Ranking mutations in a minibinder against a glycerophosphodiester phosphodiesterase

A lysine projects from a loop of the target, a glycerophosphodiester phosphodiesterase from Flavobacteriaceae, offering a binder a charged tip, a hydrocarbon stem and an accessible backbone. Facing it is a 90-residue helical minibinder. All structures and binding outcomes here are computed, and none is measured.

Target sequence: MKSTLKVGHRGAKGYISENTLPSIKKALELGVDGIEIDVHLCASGELVVFHDFTLDRMTNGTGELGKQTLNQLQALKIDGQYKIPTLIEVLDLINGSCLLNIELKGEKTAQPTVNLLHKYFAKGNWSYNNILISSFQRKELETVYAIDKKMPLGVLTKASVNASIRFAKTIEAVAIHPNFALLSKNNVKEAQDEGFKVNAWTVNDYESIERIKSYGVDAIISDYPDRI

Starting binder: VQDSRNNHADALAVIEAFSTGTSGLSRPEMEKALRDSLDAQQAAVAHADDDDPDSDYETPEFFELLAKKPELKRTAQSIIAQLREAIAAL

A model of the two together, with the target as the first chain:
Amino acid sequence: MKSTLKVGHRGAKGYISENTLPSIKKALELGVDGIEIDVHLCASGELVVFHDFTLDRMTNGTGELGKQTLNQLQALKIDGQYKIPTLIEVLDLINGSCLLNIELKGEKTAQPTVNLLHKYFAKGNWSYNNILISSFQRKELETVYAIDKKMPLGVLTKASVNASIRFAKTIEAVAIHPNFALLSKNNVKEAQDEGFKVNAWTVNDYESIERIKSYGVDAIISDYPDRI
Amino acid sequence: VQDSRNNHADALAVIEAFSTGTSGLSRPEMEKALRDSLDAQQAAVAHADDDDPDSDYETPEFFELLAKKPELKRTAQSIIAQLREAIAAL
Repeated sequence: MKSTLKVGHRGAKGYISENTLPSIKKALELGVDGIEIDVHLCASGELVVFHDFTLDRMTNGTGELGKQTLNQLQALKIDGQYKIPTLIEVLDLINGSCLLNIELKGEKTAQPTVNLLHKYFAKGNWSYNNILISSFQRKELETVYAIDKKMPLGVLTKASVNASIRFAKTIEAVAIHPNFALLSKNNVKEAQDEGFKVNAWTVNDYESIERIKSYGVDAIISDYPDRI
Repeated sequence: VQDSRNNHADALAVIEAFSTGTSGLSRPEMEKALRDSLDAQQAAVAHADDDDPDSDYETPEFFELLAKKPELKRTAQSIIAQLREAIAAL
């Protein structure tokens, strides 16, 4: 009987501020099978770990993240306390100890993400076996596929499981990442019969976790991954 | 859109099986089927209320979902009421 993998959403968002090094460390302490994060390309060309396109919700800054340099972003505080991490800092912290699901959230993140990962694959603790790149942005996933056909890809969807499968085939993705409200026992089985992992998000309440586990999904992405 | 309508149909089928006594399920299995259907419909209502702008690409399926959200939510709420009535009658 295959157990559902436990994936920490933006680290352990339910316990510590999302997409921060302390939140990721908390997820590791909770014994997760994987961690999901979001990446943007900042104005000076570095990959930073952050969800929103604007700074206002999570930081003392305002406006578009993509218009800030790394130096400007590093002067900000998340929830008055934490720093915005770089993808480098997250890769160094986890150091291959679990799966890392990198969501391409910002614009033009595909090439810089693949370039950085190739440098880390040469070092040995990160490989194609513990990285997965996901996105809602089909053009970003197509760009990754064009650069490196071996990169494991996941297709995020909030609209349609069937449409995500059709697209996933065109880029040889390994997974679909549907919002859990789209799922039924039947459509999980259908996706898996076609060779796709099903990684459901974002499932937080105990009742939904138990139901989604009973569908036989491959992973659950949760703010509270210890509930899985 | 079709995922939502399939889930509606599944829930209505469970309600029908309960009301007619035709499922072949034990009482605990029927209760689980009703409660799982209820939880799925509650998730559908929450999904219809989610307006996160950086969800999907601007695909035809996403635009169809946006246009159908009020109908899908109203249907889910009606099914929730029926599921609660069925569970109370167990």

That lysine, K158, meets H47 on the binder's second helix and the loop that follows. The same helix reaches target F180, A181 and R211, while the first helix rests on target V161 and L182 and the third reaches target R166. Each candidate is made from the incumbent, the best design so far, and compared with it.

1. The first candidate combines D54N in the loop with F62D in the third helix. D54 forms a salt bridge with target K105, and F62 grazes target A159. Predicted affinity rises sharply, and both mutations are carried forward. N54 rests against target D52 and F53, hydrogen bonds to D52 and the F53 backbone, and holds K105 through its own backbone. D62 stays peripheral. Elsewhere, binder V1 and N7 gain hydrogen bonds, while binder D50 loses its salt bridge to K158. A neutral amide probably suits the neighborhood of acidic D52, although neither mutation is tested alone.

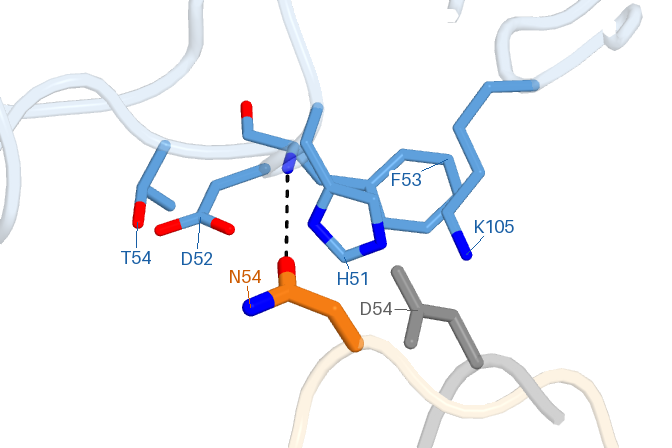
D54N, with the old side chain gray, the new one orange, and target H51, D52, F53, T54 and K105 blue. Only one of the repeated predictions is pictured each time, with dashes for its possible hydrogen bonds; the text counts only contacts that most of the models share.

2. S55D changes a loop serine that hydrogen bonds to target K158, and D62V replaces the peripheral aspartate. The pair is expected to reduce affinity greatly. D55 gains a salt bridge to K158 and contact with target F136, but binder V1 and N7 lose their hydrogen bonds to the target backbone. Those distant losses may outweigh the local gain.

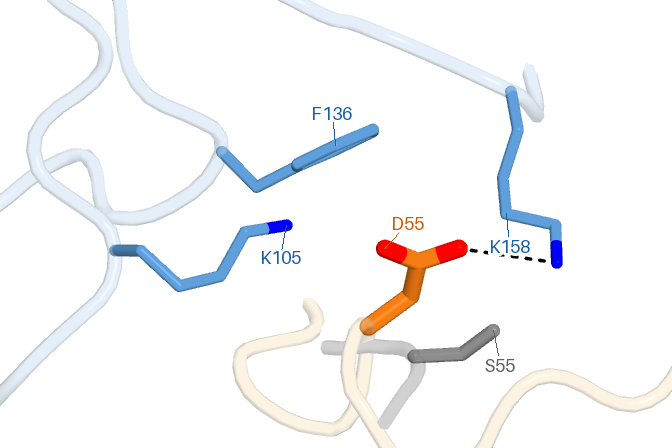
S55D beside target K105, F136 and K158.

3. D56I replaces a loop aspartate lying against target F136. Predicted affinity falls steeply. The binder cannot be placed reliably on the target, so there are no new contacts to explain why.

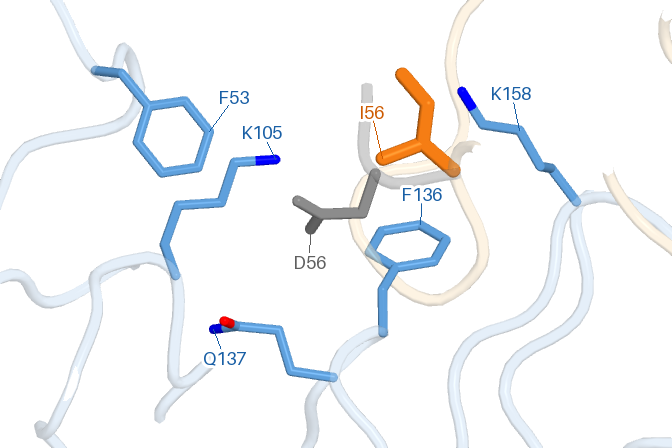
D56I on the incumbent's pose, near target F53, F136 and Q137.

4. D36N and A40L alter second-helix residues that both lean on target R211. A large fall in predicted affinity follows, with no dependable model of the complex. Lost negative charge near the arginine, added bulk, or both could be responsible.

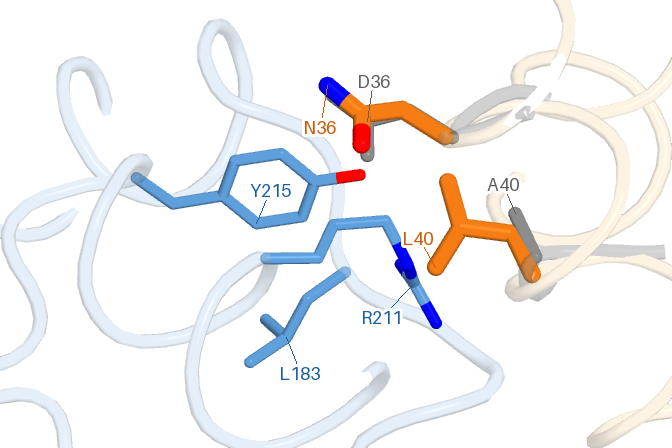
A40L and D36N on the incumbent's pose, near target L183, R211 and Y215.

5. E58K is paired with D62A. Loop residue E58 lies along target R138 and hydrogen bonds to its backbone, whereas D62 only brushes target K158 and A159. Predicted affinity falls heavily, and the binding mode becomes uncertain. A lysine might be repelled by R138, but its effect cannot be separated from that of D62A.

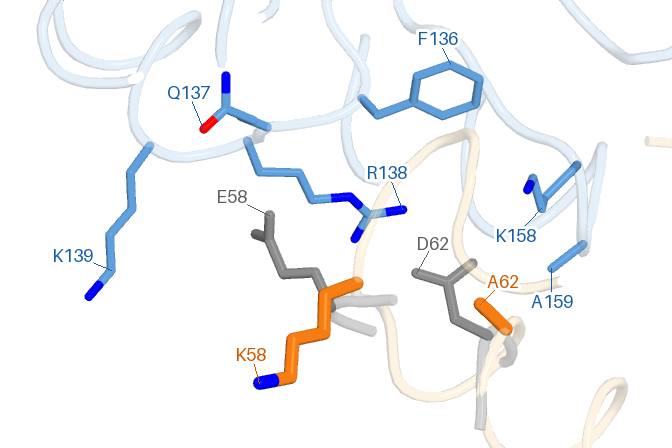
E58K and D62A on the incumbent's pose, near target R138, K139, K158 and A159.

6. E58Q removes the charge from the same R138 contact while keeping its shape. This is expected to reduce affinity severely, and no convincing complex emerges. Together with the previous candidate, it suggests that negative charge matters at position 58.

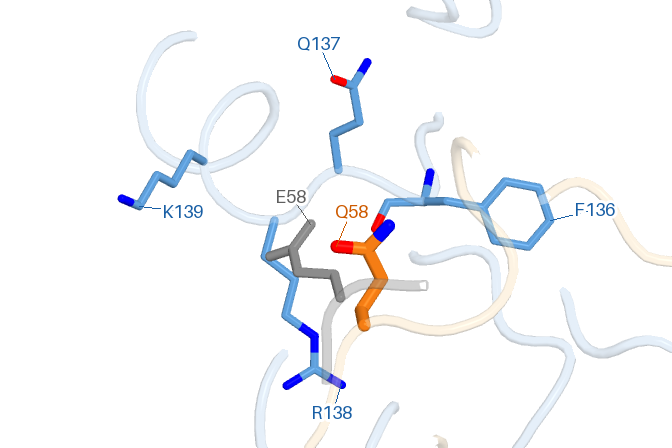
E58Q on the incumbent's pose, near target Q137, R138 and K139.

7. A40E puts an acid in place of the alanine touching target R211. Predicted affinity falls far below the incumbent's, leaving the binder's placement unresolved. Glutamate could in principle pair with arginine, but there may be too little room here.

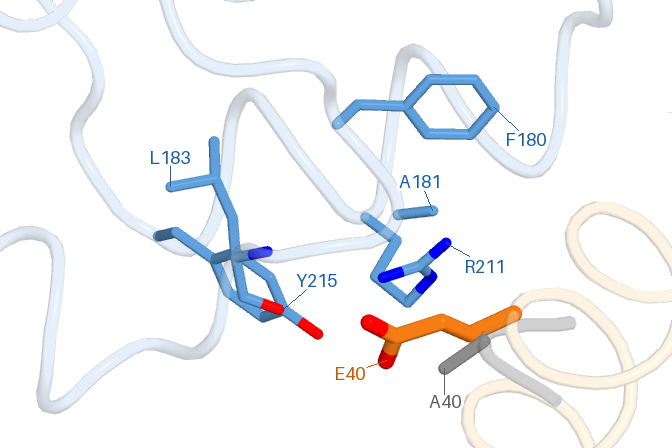
A40E on the incumbent's pose, near target F180, R211 and Y215.

8. E61Q neutralizes a third-helix glutamate that contacts target S160 and A163 and forms a salt bridge with R166. The result is a steep fall in predicted affinity, without a trustworthy structure. Since glutamine is similar in size, the lost charge pair is the likely cause.

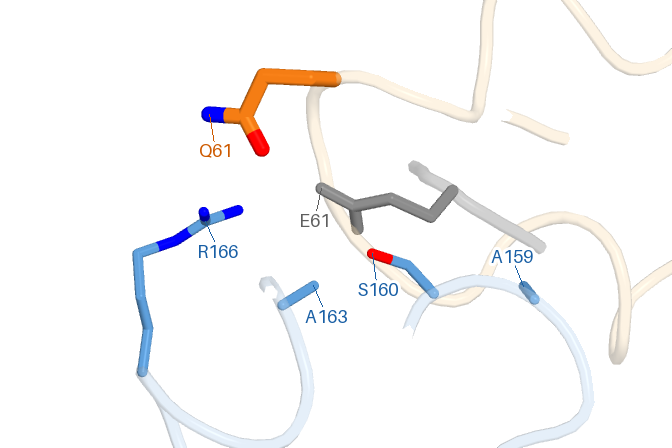
E61Q on the incumbent's pose, near target S160, A163 and R166.

9. D36R and D39R reverse charges on the second helix. Both aspartates touch target R211. D39 forms a salt bridge with it and a hydrogen bond with target S208, but also sits near the target's acidic D205 and E207. Predicted affinity falls sharply. R39 rests on E207, R36 hardly reaches the target, and binder N54 loses its hydrogen bonds to D52 and F53. Complementing R211 appears to matter more than complementing the nearby acids.

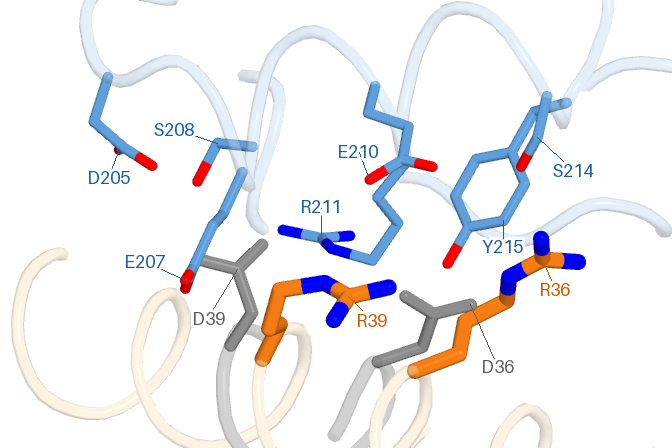
D39R and D36R beside target D205, E207, S208 and R211.

10. S55D and D56I now come together, replacing the serine bonded to target K158 and the aspartate against target F136. The combination is expected to reduce affinity greatly, and its bound arrangement is unclear. Each mutation has already appeared in a poorer candidate, and pairing them brings no rescue.

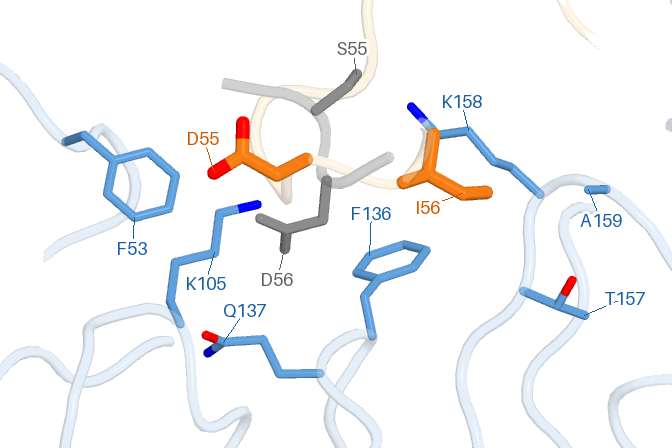
S55D and D56I on the incumbent's pose, near target F53, F136 and K158.

11. A40D changes the alanine beside target R211, while N54F replaces the asparagine bonded to target D52, F53 and K105. Predicted affinity falls by a wide margin, with no reliable contacts to inspect. Phenylalanine cannot make the amide's hydrogen bonds, and aspartate may crowd position 40, so either could contribute.

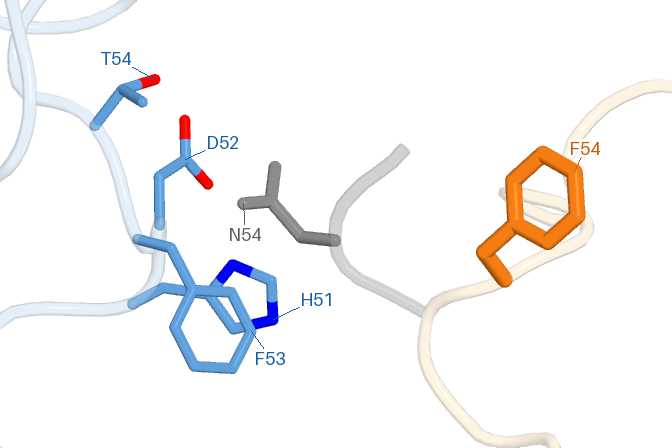
N54F on the incumbent's pose, near target H51, D52, F53 and T54.

12. A44I enlarges a second-helix alanine that just reaches target A181. Predicted affinity rises, and this candidate becomes the incumbent. I44 still only skims A181. Binder D39 is no longer close to target D205, which may ease repulsion, while binder N7 loses its hydrogen bond to the A181 backbone. The contacts do not clearly explain the gain.

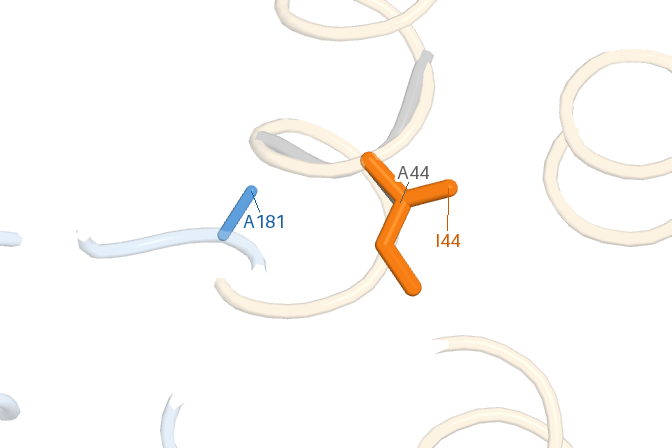
A44I beside target A181.

13. N7I replaces a first-helix asparagine bonded to the backbone of target L183, and I87L changes a third-helix residue with no lasting target contact. Predicted affinity is essentially unchanged, so the incumbent stays. I7 settles against target L182, and binder N54 loses its hydrogen bond to D52. Nonpolar contact may roughly offset the polar losses.

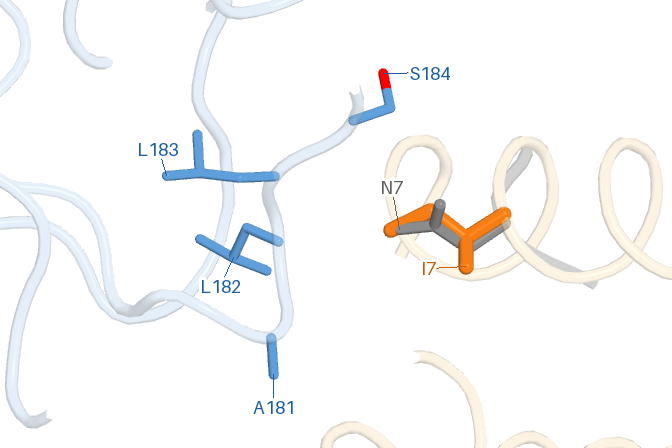
N7I beside target A181, L182, L183 and S184.

14. R35H alters a second-helix arginine that has no consistent partner on the target. Predicted affinity holds about level, and the mutation is not kept. H35 likewise finds no partner, which probably explains the result. Elsewhere, binder D56 gains a salt bridge with target K105 but also approaches the target's acidic E103.

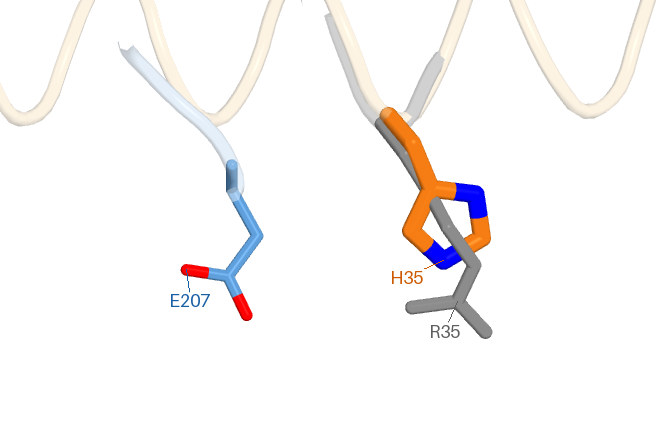
R35H with target E207.

15. A40W is combined with E61M. In this incumbent A40 lightly touches target R211, and E61 retains its salt bridge with target R166. Predicted affinity falls drastically, and the binder has no well-defined position. Both crowding at 40 and lost charge at 61 would fit the earlier candidates.

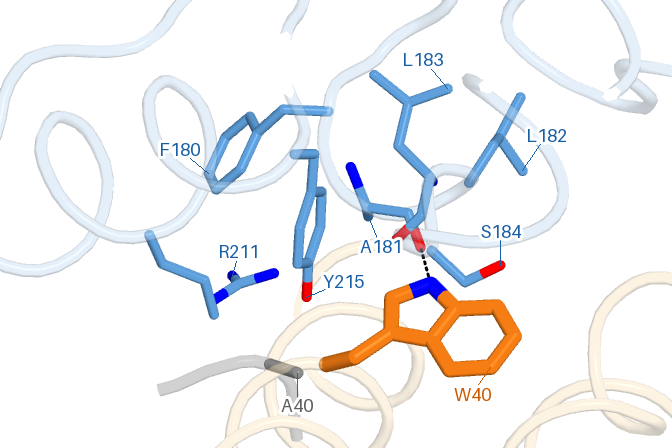
A40W on the incumbent's pose, near target F180, L183, R211 and Y215.

16. S4L in the first helix accompanies D56I in the loop. S4 has no persistent target contact, and D56 now only grazes target F53 and Q137. The pair is expected to enhance affinity, and both mutations are kept. L4 lies against target A181 and L182, I56 nestles among target F53, F136 and Q137, and binder N7 regains its bond to the A181 backbone. Added nonpolar contact is a plausible reason. Because D56I fared badly before, its effect may depend on L4 or I44, or S4L may simply outweigh its cost.

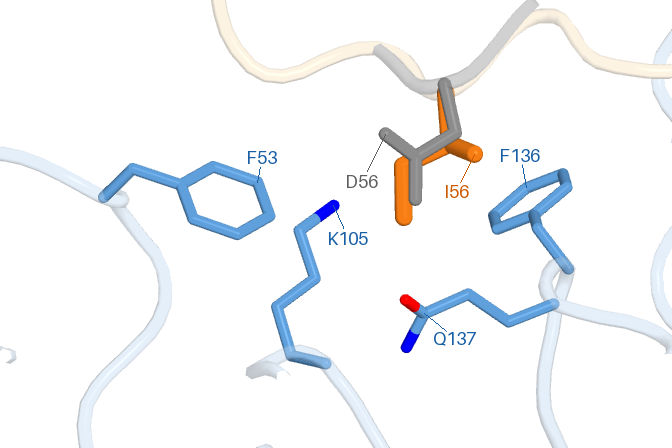
D56I beside target F53, K105, F136 and Q137.

Candidate 16 is the best design overall. It carries S4L, A44I, D54N, D56I and F62D, its interface is modelled with confidence, and its predicted affinity is far above that of the start.

Final binder: VQDLRNNHADALAVIEAFSTGTSGLSRPEMEKALRDSLDAQQAIVAHADDDDPNSIYETPEDFELLAKKPELKRTAQSIIAQLREAIAAL

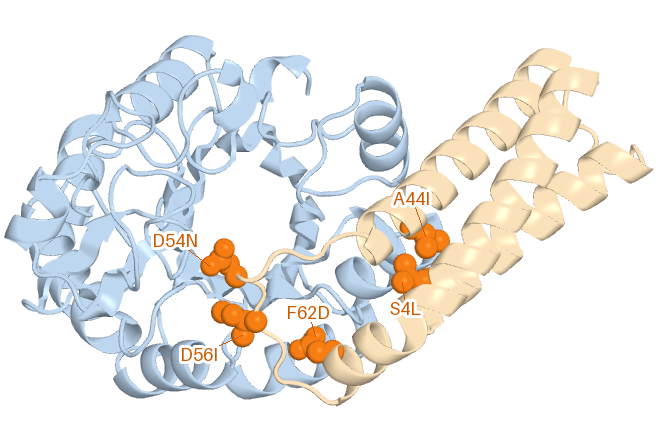
The final complex, with the target pale blue, the binder pale orange, and side chains that differ from the start as orange spheres.

The predictions favor acids facing the target's arginines: binder D39, with D36 nearby, at R211, E58 at R138 and E61 at R166. The evidence is cleanest at 58 and 61, where an amide alone sharply lowers predicted affinity. Beside target D52, the favored designs carry a neutral hydrogen-bonding side chain, N54. Binder H47, D50 and S55 surround target K158, though none is varied alone.

The predictions also favor nonpolar residues over target F180, A181 and L182, supplied by binder L4 and A43 with I44 at the edge. Isoleucine at 56, against target F53 and F136, is supported only alongside L4 and I44. They argue against enlarging A40, neutralizing or reversing the acids that face arginines, and adding a charge merely because an opposite one is near, as in the candidates carrying S55D.